Biochemist: The target is a DUF6647 domain-containing protein from an unclassified Anderseniella, possibly just one domain of it: MSSIARIVAELITVIGMSMNSPAMVVSDPVIRQLDPADLQRRVCGKPCRVLAWYGPDGVIYIDNRVDPQRNIVAKGILLHELVHHVQREARGGNSRNCVEWLQRERQAYRIQAQWLFDNGIDASPLIWQVRTVRCNPDAFGKRSATETK

The starting design is an 80-residue minibinder: MEKEIEIKIGDYLFTFKQKGENENEVEITITDENDKILYKLKFKGSYDLEDLAEYFVRVFKRFEDKQIPLLSRSLQYIKS

Computed backbone of the complex, before any changes:
């Protein structure tokens, strides 16, 4: 079994408990690692600070420098995108408007932040993201993650 | 062939089941001390259940303090 597969199982379990979903069925996520330039092109169309993105195709795209097996912050980035995977499956599709998109992003940041706090990491910057994230209608459904600084 | 592993972390029982013929599916059940099922999660994939169970002992060690309900409750009340 690959180390990423057991991390995915762990994080989906965390998500299920965090969403108070006592019965949950989740398909195996598709995760692709991309060079930073390719990821930035897909998400921003130009250089930007994006590290991960949940695409409209239901694929988790991650900067190939982000390694969930090696550091807890990177694992939290994967957790954020896995929340979107679970949200998409539970809701039967992608966000349909900015209200829904914002609710999904805020939920993902709250789960990520709480998990980081539970693991001894100061997640205060993510609490700010919960309060300050904005919806760009042009990027709707194309941008589900923000840069981690 | 069906495979099942149970582990206990604090007062919680984690049961891992893998069954499937053409579709590998892992079922993870978390049960409290009163035999109440708190969570049942199914996801598709091929897993080594012994490796997964050992991994879960490490990453869910905080459940030894009976904090599963607190974690869920905390996330429901977090506001920004």
């Amino acid at each position: 079994m690959s180390s990423i597969a057991r991390i995915v199982a762990e994080l989906i379990t965390v998500i299920g408990m965090s969403m108070n979903s006592p019965a949950m069925v989740v398909s195996d996520p598709v995760i692709r690692q991309l060079d930073p330039a390719d990821l930035q092109r897909r998400v921003c169309g130009k250089p930007c600070r994006v590290l991960a993105w949940y695409g409209p195709d239901g694929v988790i795209y991650i900067d190939n420098r982000v390694d969930p097996q090696r550091n807890i912050v990177a694992k939290g980035i994967l957790l954020h995108e896995l929340v979107h995977h679970v949200q998409r499956e539970a809701r039967g599709g992608n966000s349909r408007n900015c209200v829904e998109w914002l609710q999904r992003e805020r939920q993902a940041y709250r789960i990520q932040a709480q998990w980081l706090f539970d693991n001894g990491i100061d997640a205060s910057p993510l609490i700010w993201q919960v309060r300050t994230v904005r919806c760009n209608p042009d990027a709707f459904g194309k941008r589900s993650a923000t840069e981690t600084k | 062939m069906e495979k099942e592993i149970e582990i206990k972390i604090g007062d919680y029982l984690f049961t891992f089941k893998q069954k499937g013929e053409n579709e590998n599916e892992v079922e993870i059940t978390i049960t409290d001390e009163n035999d109440k099922i708190l969570y049942k999660l199914k996801f598709k994939g091929s897993y080594d259940l012994e490796d997964l169970a050992e991994y879960f002992v490490r990453v869910f060690k905080r459940f030894e303090d009976k904090q599963i309900p607190l974690l869920s409750r905390s996330l429901q009340y977090i506001k920004s």

Where do they meet?

Structural biologist: The binder's fourth strand pairs with the target strand around M24 to V26, while its first helix lies against the target helix running through R6, E10 and M17. All structures and binding effects here come from computation, not measurement.

Biochemist: Take the starting design as the baseline. What about K to I at position 40 and K to V at 42?

Structural biologist: Those lysines make backbone hydrogen bonds to target P22, M24 and V26, and K42 touches target V25. The swaps are predicted to be tolerated, so the baseline stays. The pose shifts but those contacts survive, probably because backbone pairing doesn't need lysine.

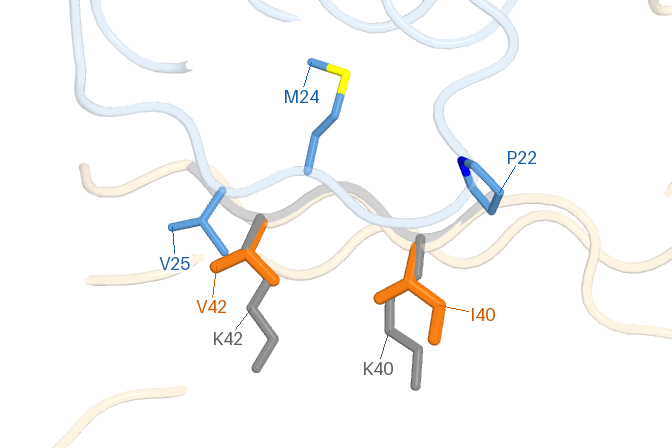
Swaps to I40 and V42 near target P22, M24 and V25, with old side chains gray, new ones orange and target residues blue. Only one of the repeated predictions is pictured each time, with dashes for its possible hydrogen bonds; the text counts only contacts that most of the models share.

Biochemist: Y to H at 39, with F to M at 56?

Structural biologist: Y39 rests on target G16, M17, N20 and S21, and F56 on target A9, E10 and T13. Predicted affinity falls. H39 gains hydrogen bonds to the target backbone, but M56 loses T13 as the pose moves. Reduced hydrophobic packing may outweigh the new bonds.

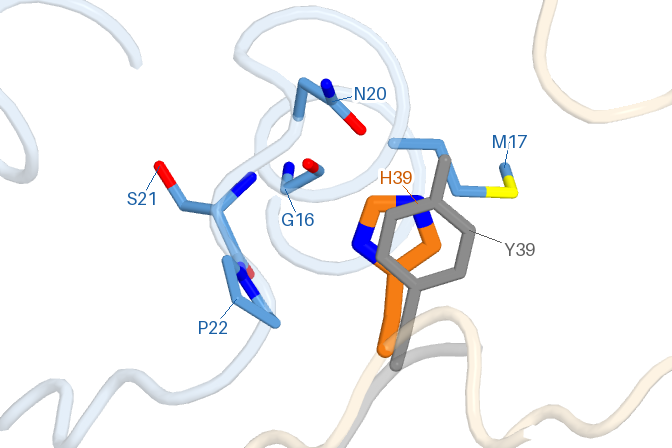
Y to H at 39, with target G16, M17, N20 and S21.

Biochemist: F to R at 43 and R to Y at 58?

Structural biologist: F43 touches target A9 and V26, while R58 sits near the like-charged target R6. This variant is predicted to bind far more weakly, with no reliable placement. Putting a charge into F43's nonpolar patch plausibly costs more than any relief from repulsion.

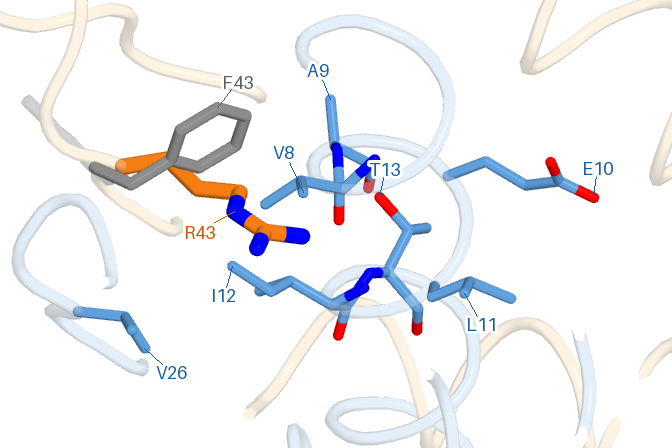
F to R at 43, overlaid on the earlier pose, near target A9, I12 and V26.

Biochemist: I to T at 37, S to K at 46 and V to T at 59?

Structural biologist: Only V59 has a steady contact, with target E10. The combination is predicted to be damaging. T59 still touches E10 in a shifted pose, and the other two still make no lasting contact, so the contacts don't explain it.

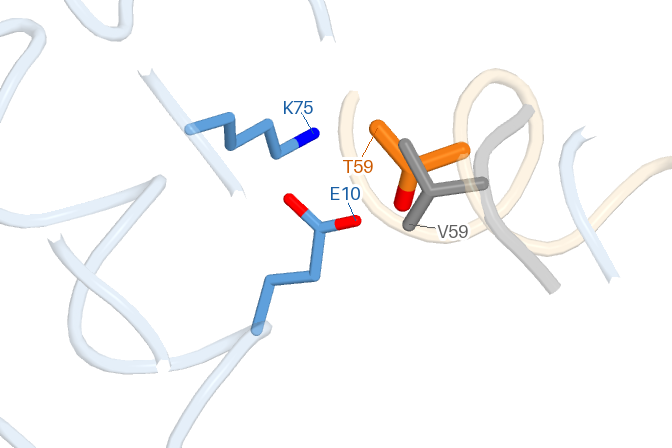
V to T at 59, with target E10 and K75.

Biochemist: L to D at 41, Y to W at 47 and S to E at 80?

Structural biologist: L41 lies against target T13 and M24, Y47 against target M1, A5 and A9, and S80 has no steady partner. Predicted affinity falls sharply, and the complex becomes uncertain. Burying aspartate at 41 is one likely cost, though the swaps aren't separated.

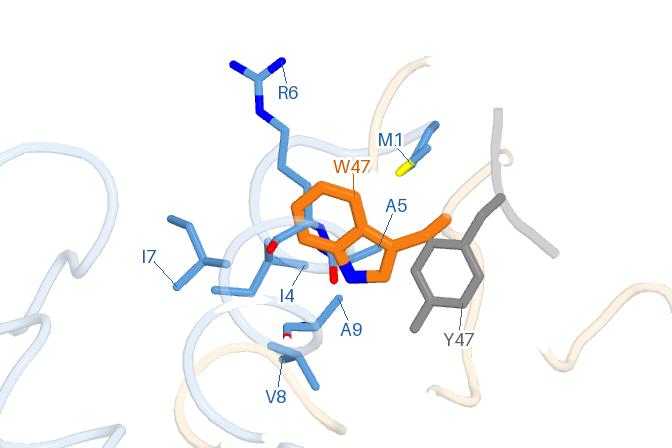
Y to W at 47, overlaid on the earlier pose, near target M1, A5 and A9.

Biochemist: D to W at 48 and V to N at 59?

Structural biologist: D48 grazes target M1, and V59 meets target E10. The pair is predicted to be severely damaging. No trustworthy pose emerges; perhaps 59 prefers valine's compact nonpolar shape, or tryptophan crowds the loop.

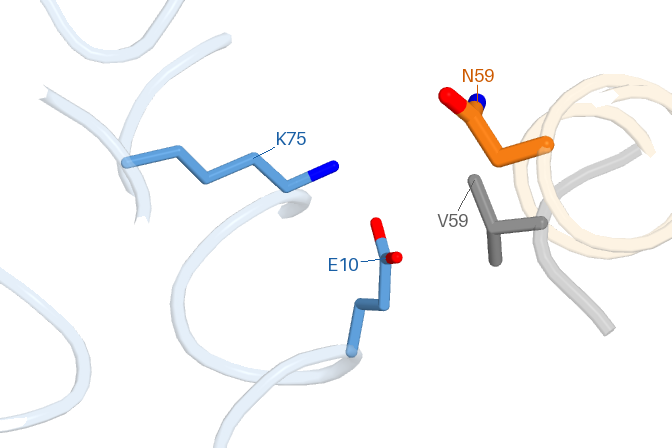
V to N at 59, with target E10 and K75.

Biochemist: Y to H at 55, R to E at 58 and V to L at 59?

Structural biologist: Y55 touches target R6, I7 and E10, and hydrogen-bonds to target E10 and K75. R58 is near R6, and V59 against E10. The variant is predicted to bind much more weakly, and its position is unresolved. Glutamate might suit R6, but reshaping this helix face probably spoils the fit.

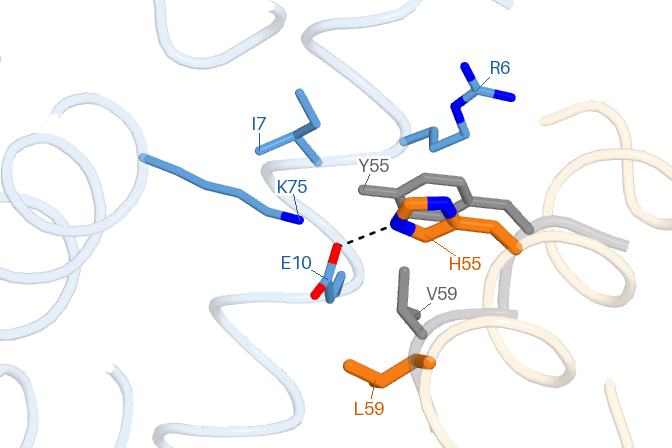
Swaps to H55 and L59, with target R6, I7, E10 and K75.

Biochemist: Y to W at 55 and L to A at 75?

Structural biologist: Y55 has those same partners, and binder L75 touches target Q114. Predicted affinity falls steeply, leaving no dependable pose. Tryptophan may be too bulky, or trimming L75 may remove useful packing.

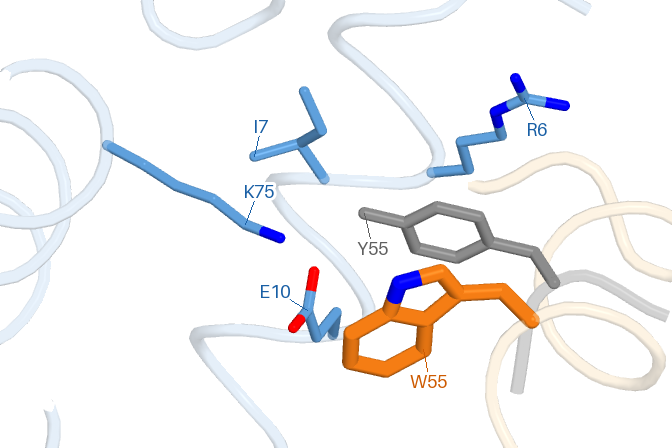
Y to W at 55, overlaid on the earlier pose, near target R6, I7, E10 and K75.

Biochemist: Y to M at 39 and Y to F at 55?

Structural biologist: Y39 covers target G16, M17, N20 and S21, and Y55's hydroxyl reaches target E10 and K75. The swaps are predicted to be very damaging. The binder shifts, M39 keeps only G16 and M17, and F55 loses I7 and both hydrogen bonds. Both positions seem to give up contacts without compensation.

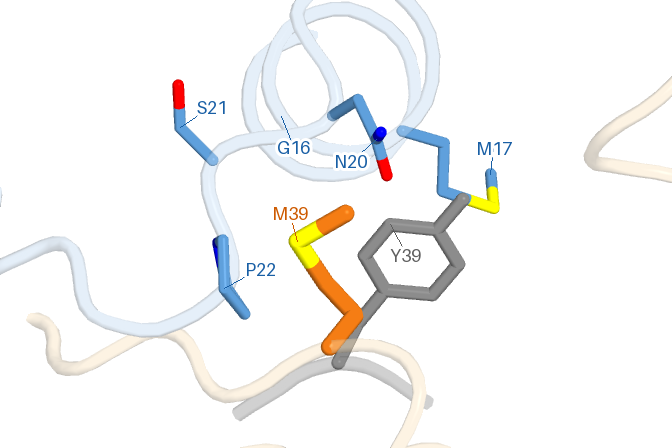
Y to M at 39, with target G16, M17, N20 and S21.

Biochemist: K to I at 40, D to E at 51 and Y to I at 55?

Structural biologist: K40 pairs with the target strand, D51 touches target M1 and forms a salt bridge with target R6, and Y55 lies over R6, I7 and E10. Predicted affinity rises, making this the baseline. I40 adds target A23, E51 adds a hydrogen bond to M1's backbone, and I55 sits on R6, A9 and E10. Binder K44 and Y47 now hydrogen-bond to target D28, though Y39 and L41 lose some packing. Smaller isoleucine may let the helix settle differently, but no swap earns the credit alone.

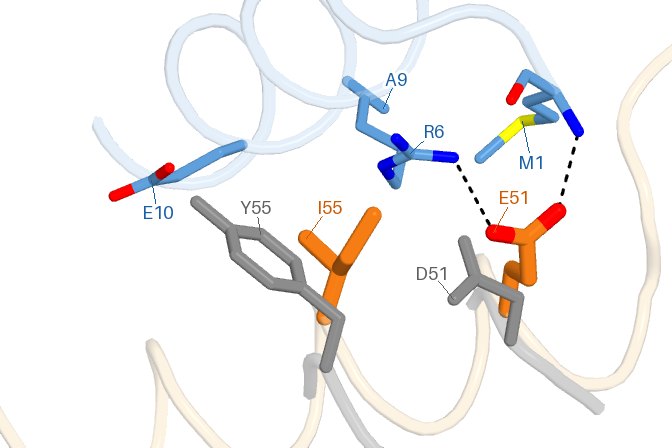
Swaps to I55 and E51, with the old binder overlaid on the new pose, near target M1, R6, A9 and E10.

Biochemist: K to V at 42 and I to N at 68?

Structural biologist: K42 pairs with target M24 and V26 and touches V25; I68 has no steady partner. This variant is predicted to bind more tightly and becomes the baseline. The contacts are unchanged, so they don't explain the gain. Valine suits strands, but it was part of a neutral pair earlier, and N68 could matter too.

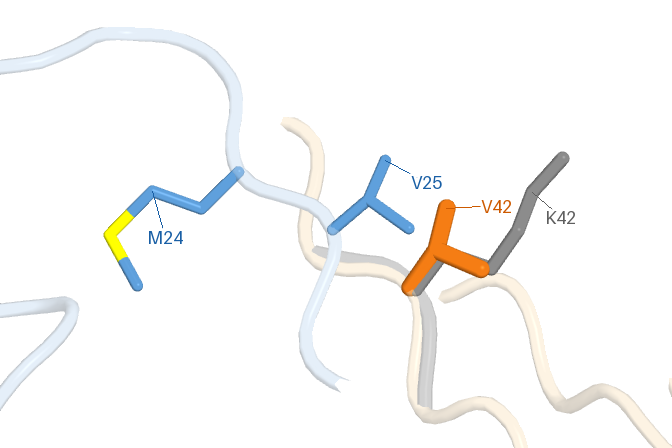
K to V at 42, with target M24 and V25.

Biochemist: E to D at 51 and K to R at 66?

Structural biologist: E51 engages target M1 and R6, and K66 hydrogen-bonds to the backbone of target D118. Predicted affinity holds about level, so the baseline stands. D51 keeps the same contacts, while R66 trades that bond for a salt bridge with D118 and touches target Q114. Conserving both charges seems sufficient.

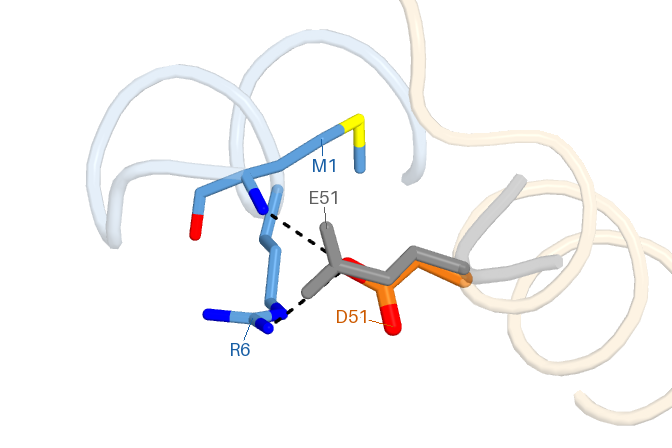
E to D at 51, with target M1 and R6.

Biochemist: E to L at 51 and F to P at 63?

Structural biologist: E51 holds target M1 and R6, and F63 now covers target V14 and M17. The pair is predicted to be highly damaging. L51 keeps only nonpolar contact, P63 loses its partners, and the pose moves. Proline probably distorts the binder's helix.

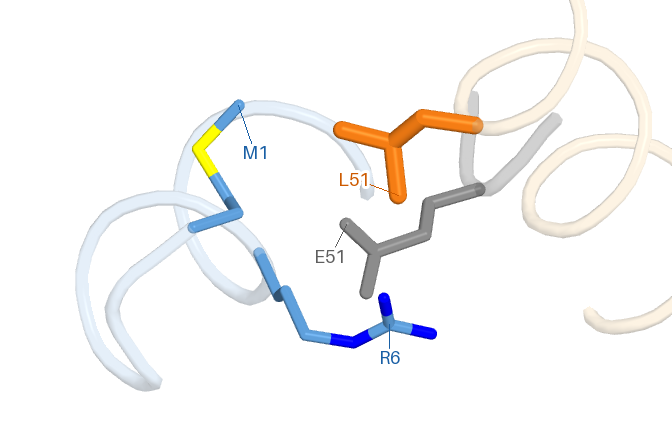
E to L at 51, with target M1 and R6.

Biochemist: E to L at 51 again, with F to Y at 63?

Structural biologist: The same contacts are at stake. Predicted affinity falls a long way. Y63 keeps its packing and hydrogen-bonds to target S18, but L51 only brushes R6, and binder I55 loses R6 as well. That end of the helix appears to loosen, through either swap.

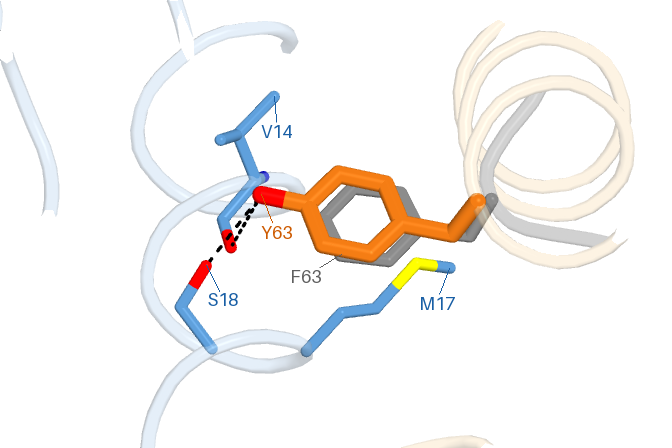
F to Y at 63, with target V14, M17 and S18.

Biochemist: I to L at 40, E to I at 51 and F to N at 63?

Structural biologist: I40 meets target P22, A23 and M24; the others hold M1, R6, V14 and M17. These swaps are predicted to be tolerated, without displacing the baseline. L40 keeps its contacts, I51 packs against M1 and R6, and N63 retains M17. So the salt bridge looks dispensable here, perhaps because packing substitutes for it.

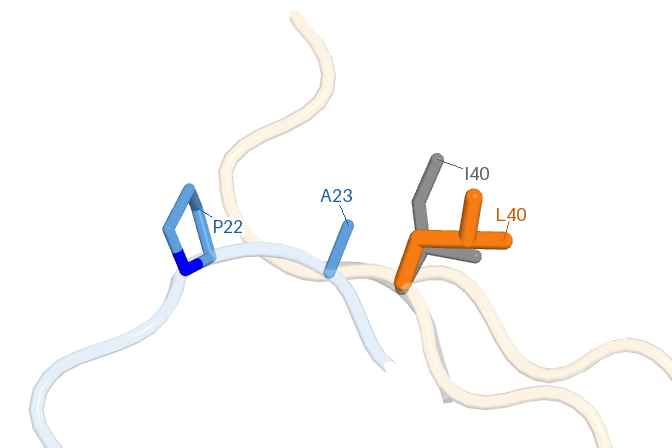
I to L at 40, with target P22 and A23.

Biochemist: Y to N at 39 and Y to D at 47?

Structural biologist: Y39 now hydrogen-bonds to the backbone of target G16 and touches P22. Y47 contacts target M1, A9 and D28. The variant is predicted to bind far more weakly. N39 scarcely reaches the target and D47 loses steady contact. Both are probably too short, and target D28 may repel aspartate.

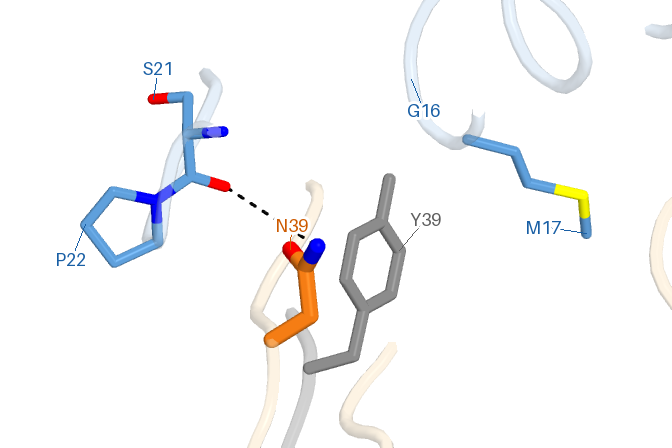
Y to N at 39, with target G16, M17, S21 and P22.

Biochemist: Y to V at 39, G to N at 45 and V to H at 59?

Structural biologist: Y39 meets target G16 and P22, G45 skims target D28, and V59 now nestles against target T13, V14 and M17. Predicted affinity falls heavily, with no credible arrangement. Valine may lack the reach at 39, and histidine may crowd the patch at 59.

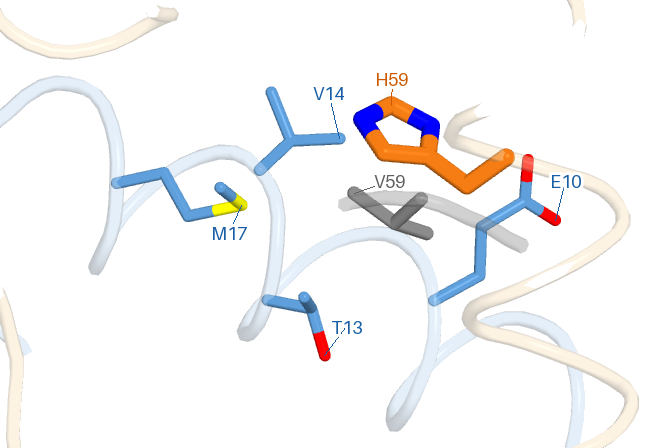
V to H at 59, with target E10, T13, V14 and M17.

Biochemist: L to A at 52 and I to K at 55?

Structural biologist: L52 lightly touches target M1 and A9, and I55 sits on target R6, A9 and E10. This is predicted to be strongly damaging, and the docking is unclear. Lysine might be repelled by R6, while alanine could weaken the binder's own packing.

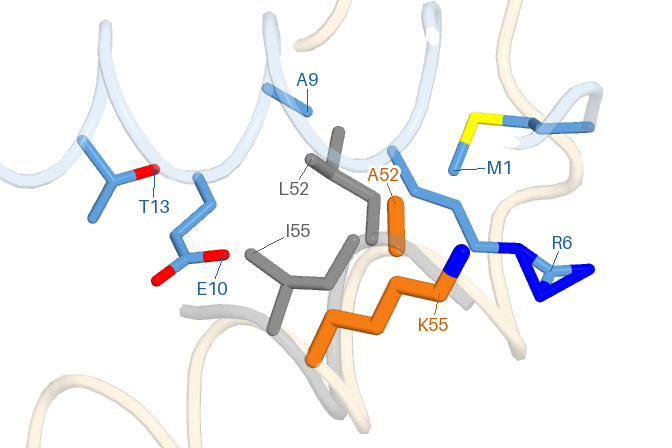
Swaps to K55 and A52, overlaid on the earlier pose, near target M1, R6, A9 and E10.

Biochemist: I to M at 40 and G to N at 45?

Structural biologist: I40 meets target P22, A23 and M24, and G45 skims target D28. Predicted affinity is essentially unchanged, and the baseline stays. M40 keeps its contacts. N45 hydrogen-bonds to D28, but binder K44 and Y47 lose their bonds there, seemingly an even trade.

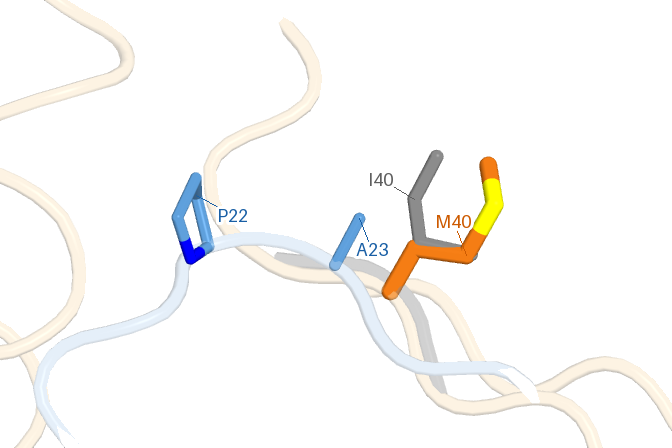
I to M at 40, with target P22 and A23.

Biochemist: Which design comes out best?

Structural biologist: The one carrying I40, V42, E51, I55 and N68. It is predicted to bind more tightly than the start, with a confidently modelled interface: MEKEIEIKIGDYLFTFKQKGENENEVEITITDENDKILYILVFKGSYDLEELAEIFVRVFKRFEDKQNPLLSRSLQYIKS

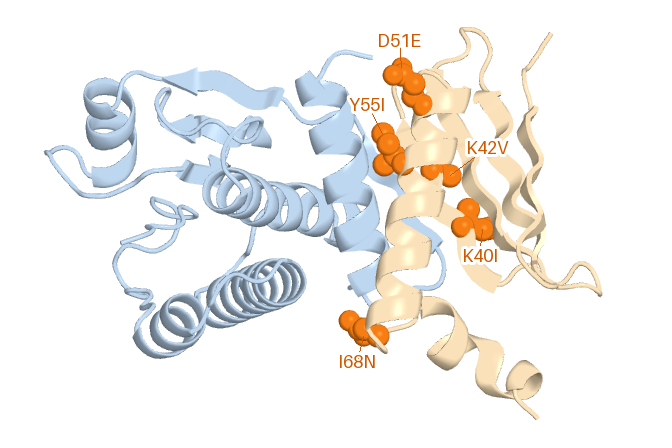
The final complex, with the target pale blue, the binder pale orange and changed side chains as orange spheres.

Biochemist: What does this target want from a binder?

Structural biologist: The predictions favor backbone pairing from binder positions 40, 42 and 44 to target P22 through D28. Isoleucine, leucine or methionine fits at 40, and valine at 42. They favor tyrosines at 39 and 47, reaching target G16 and D28, and nonpolar L41 and F43 between them.

On the helix, they favor compact I55 over target R6, A9 and E10, with F56, V59 and F60 covering the patch around target T13, V14 and M17. Position 51 accepts an acid or isoleucine beside target R6, 63 phenylalanine or asparagine, and 66 a positive side chain near target D118.

They disfavor variants with charges at 41, 43 or 55, leucine at 51, proline at 63, or replacements for Y39, Y47 or V59. Because the swaps came in groups, each single-position preference remains an inference.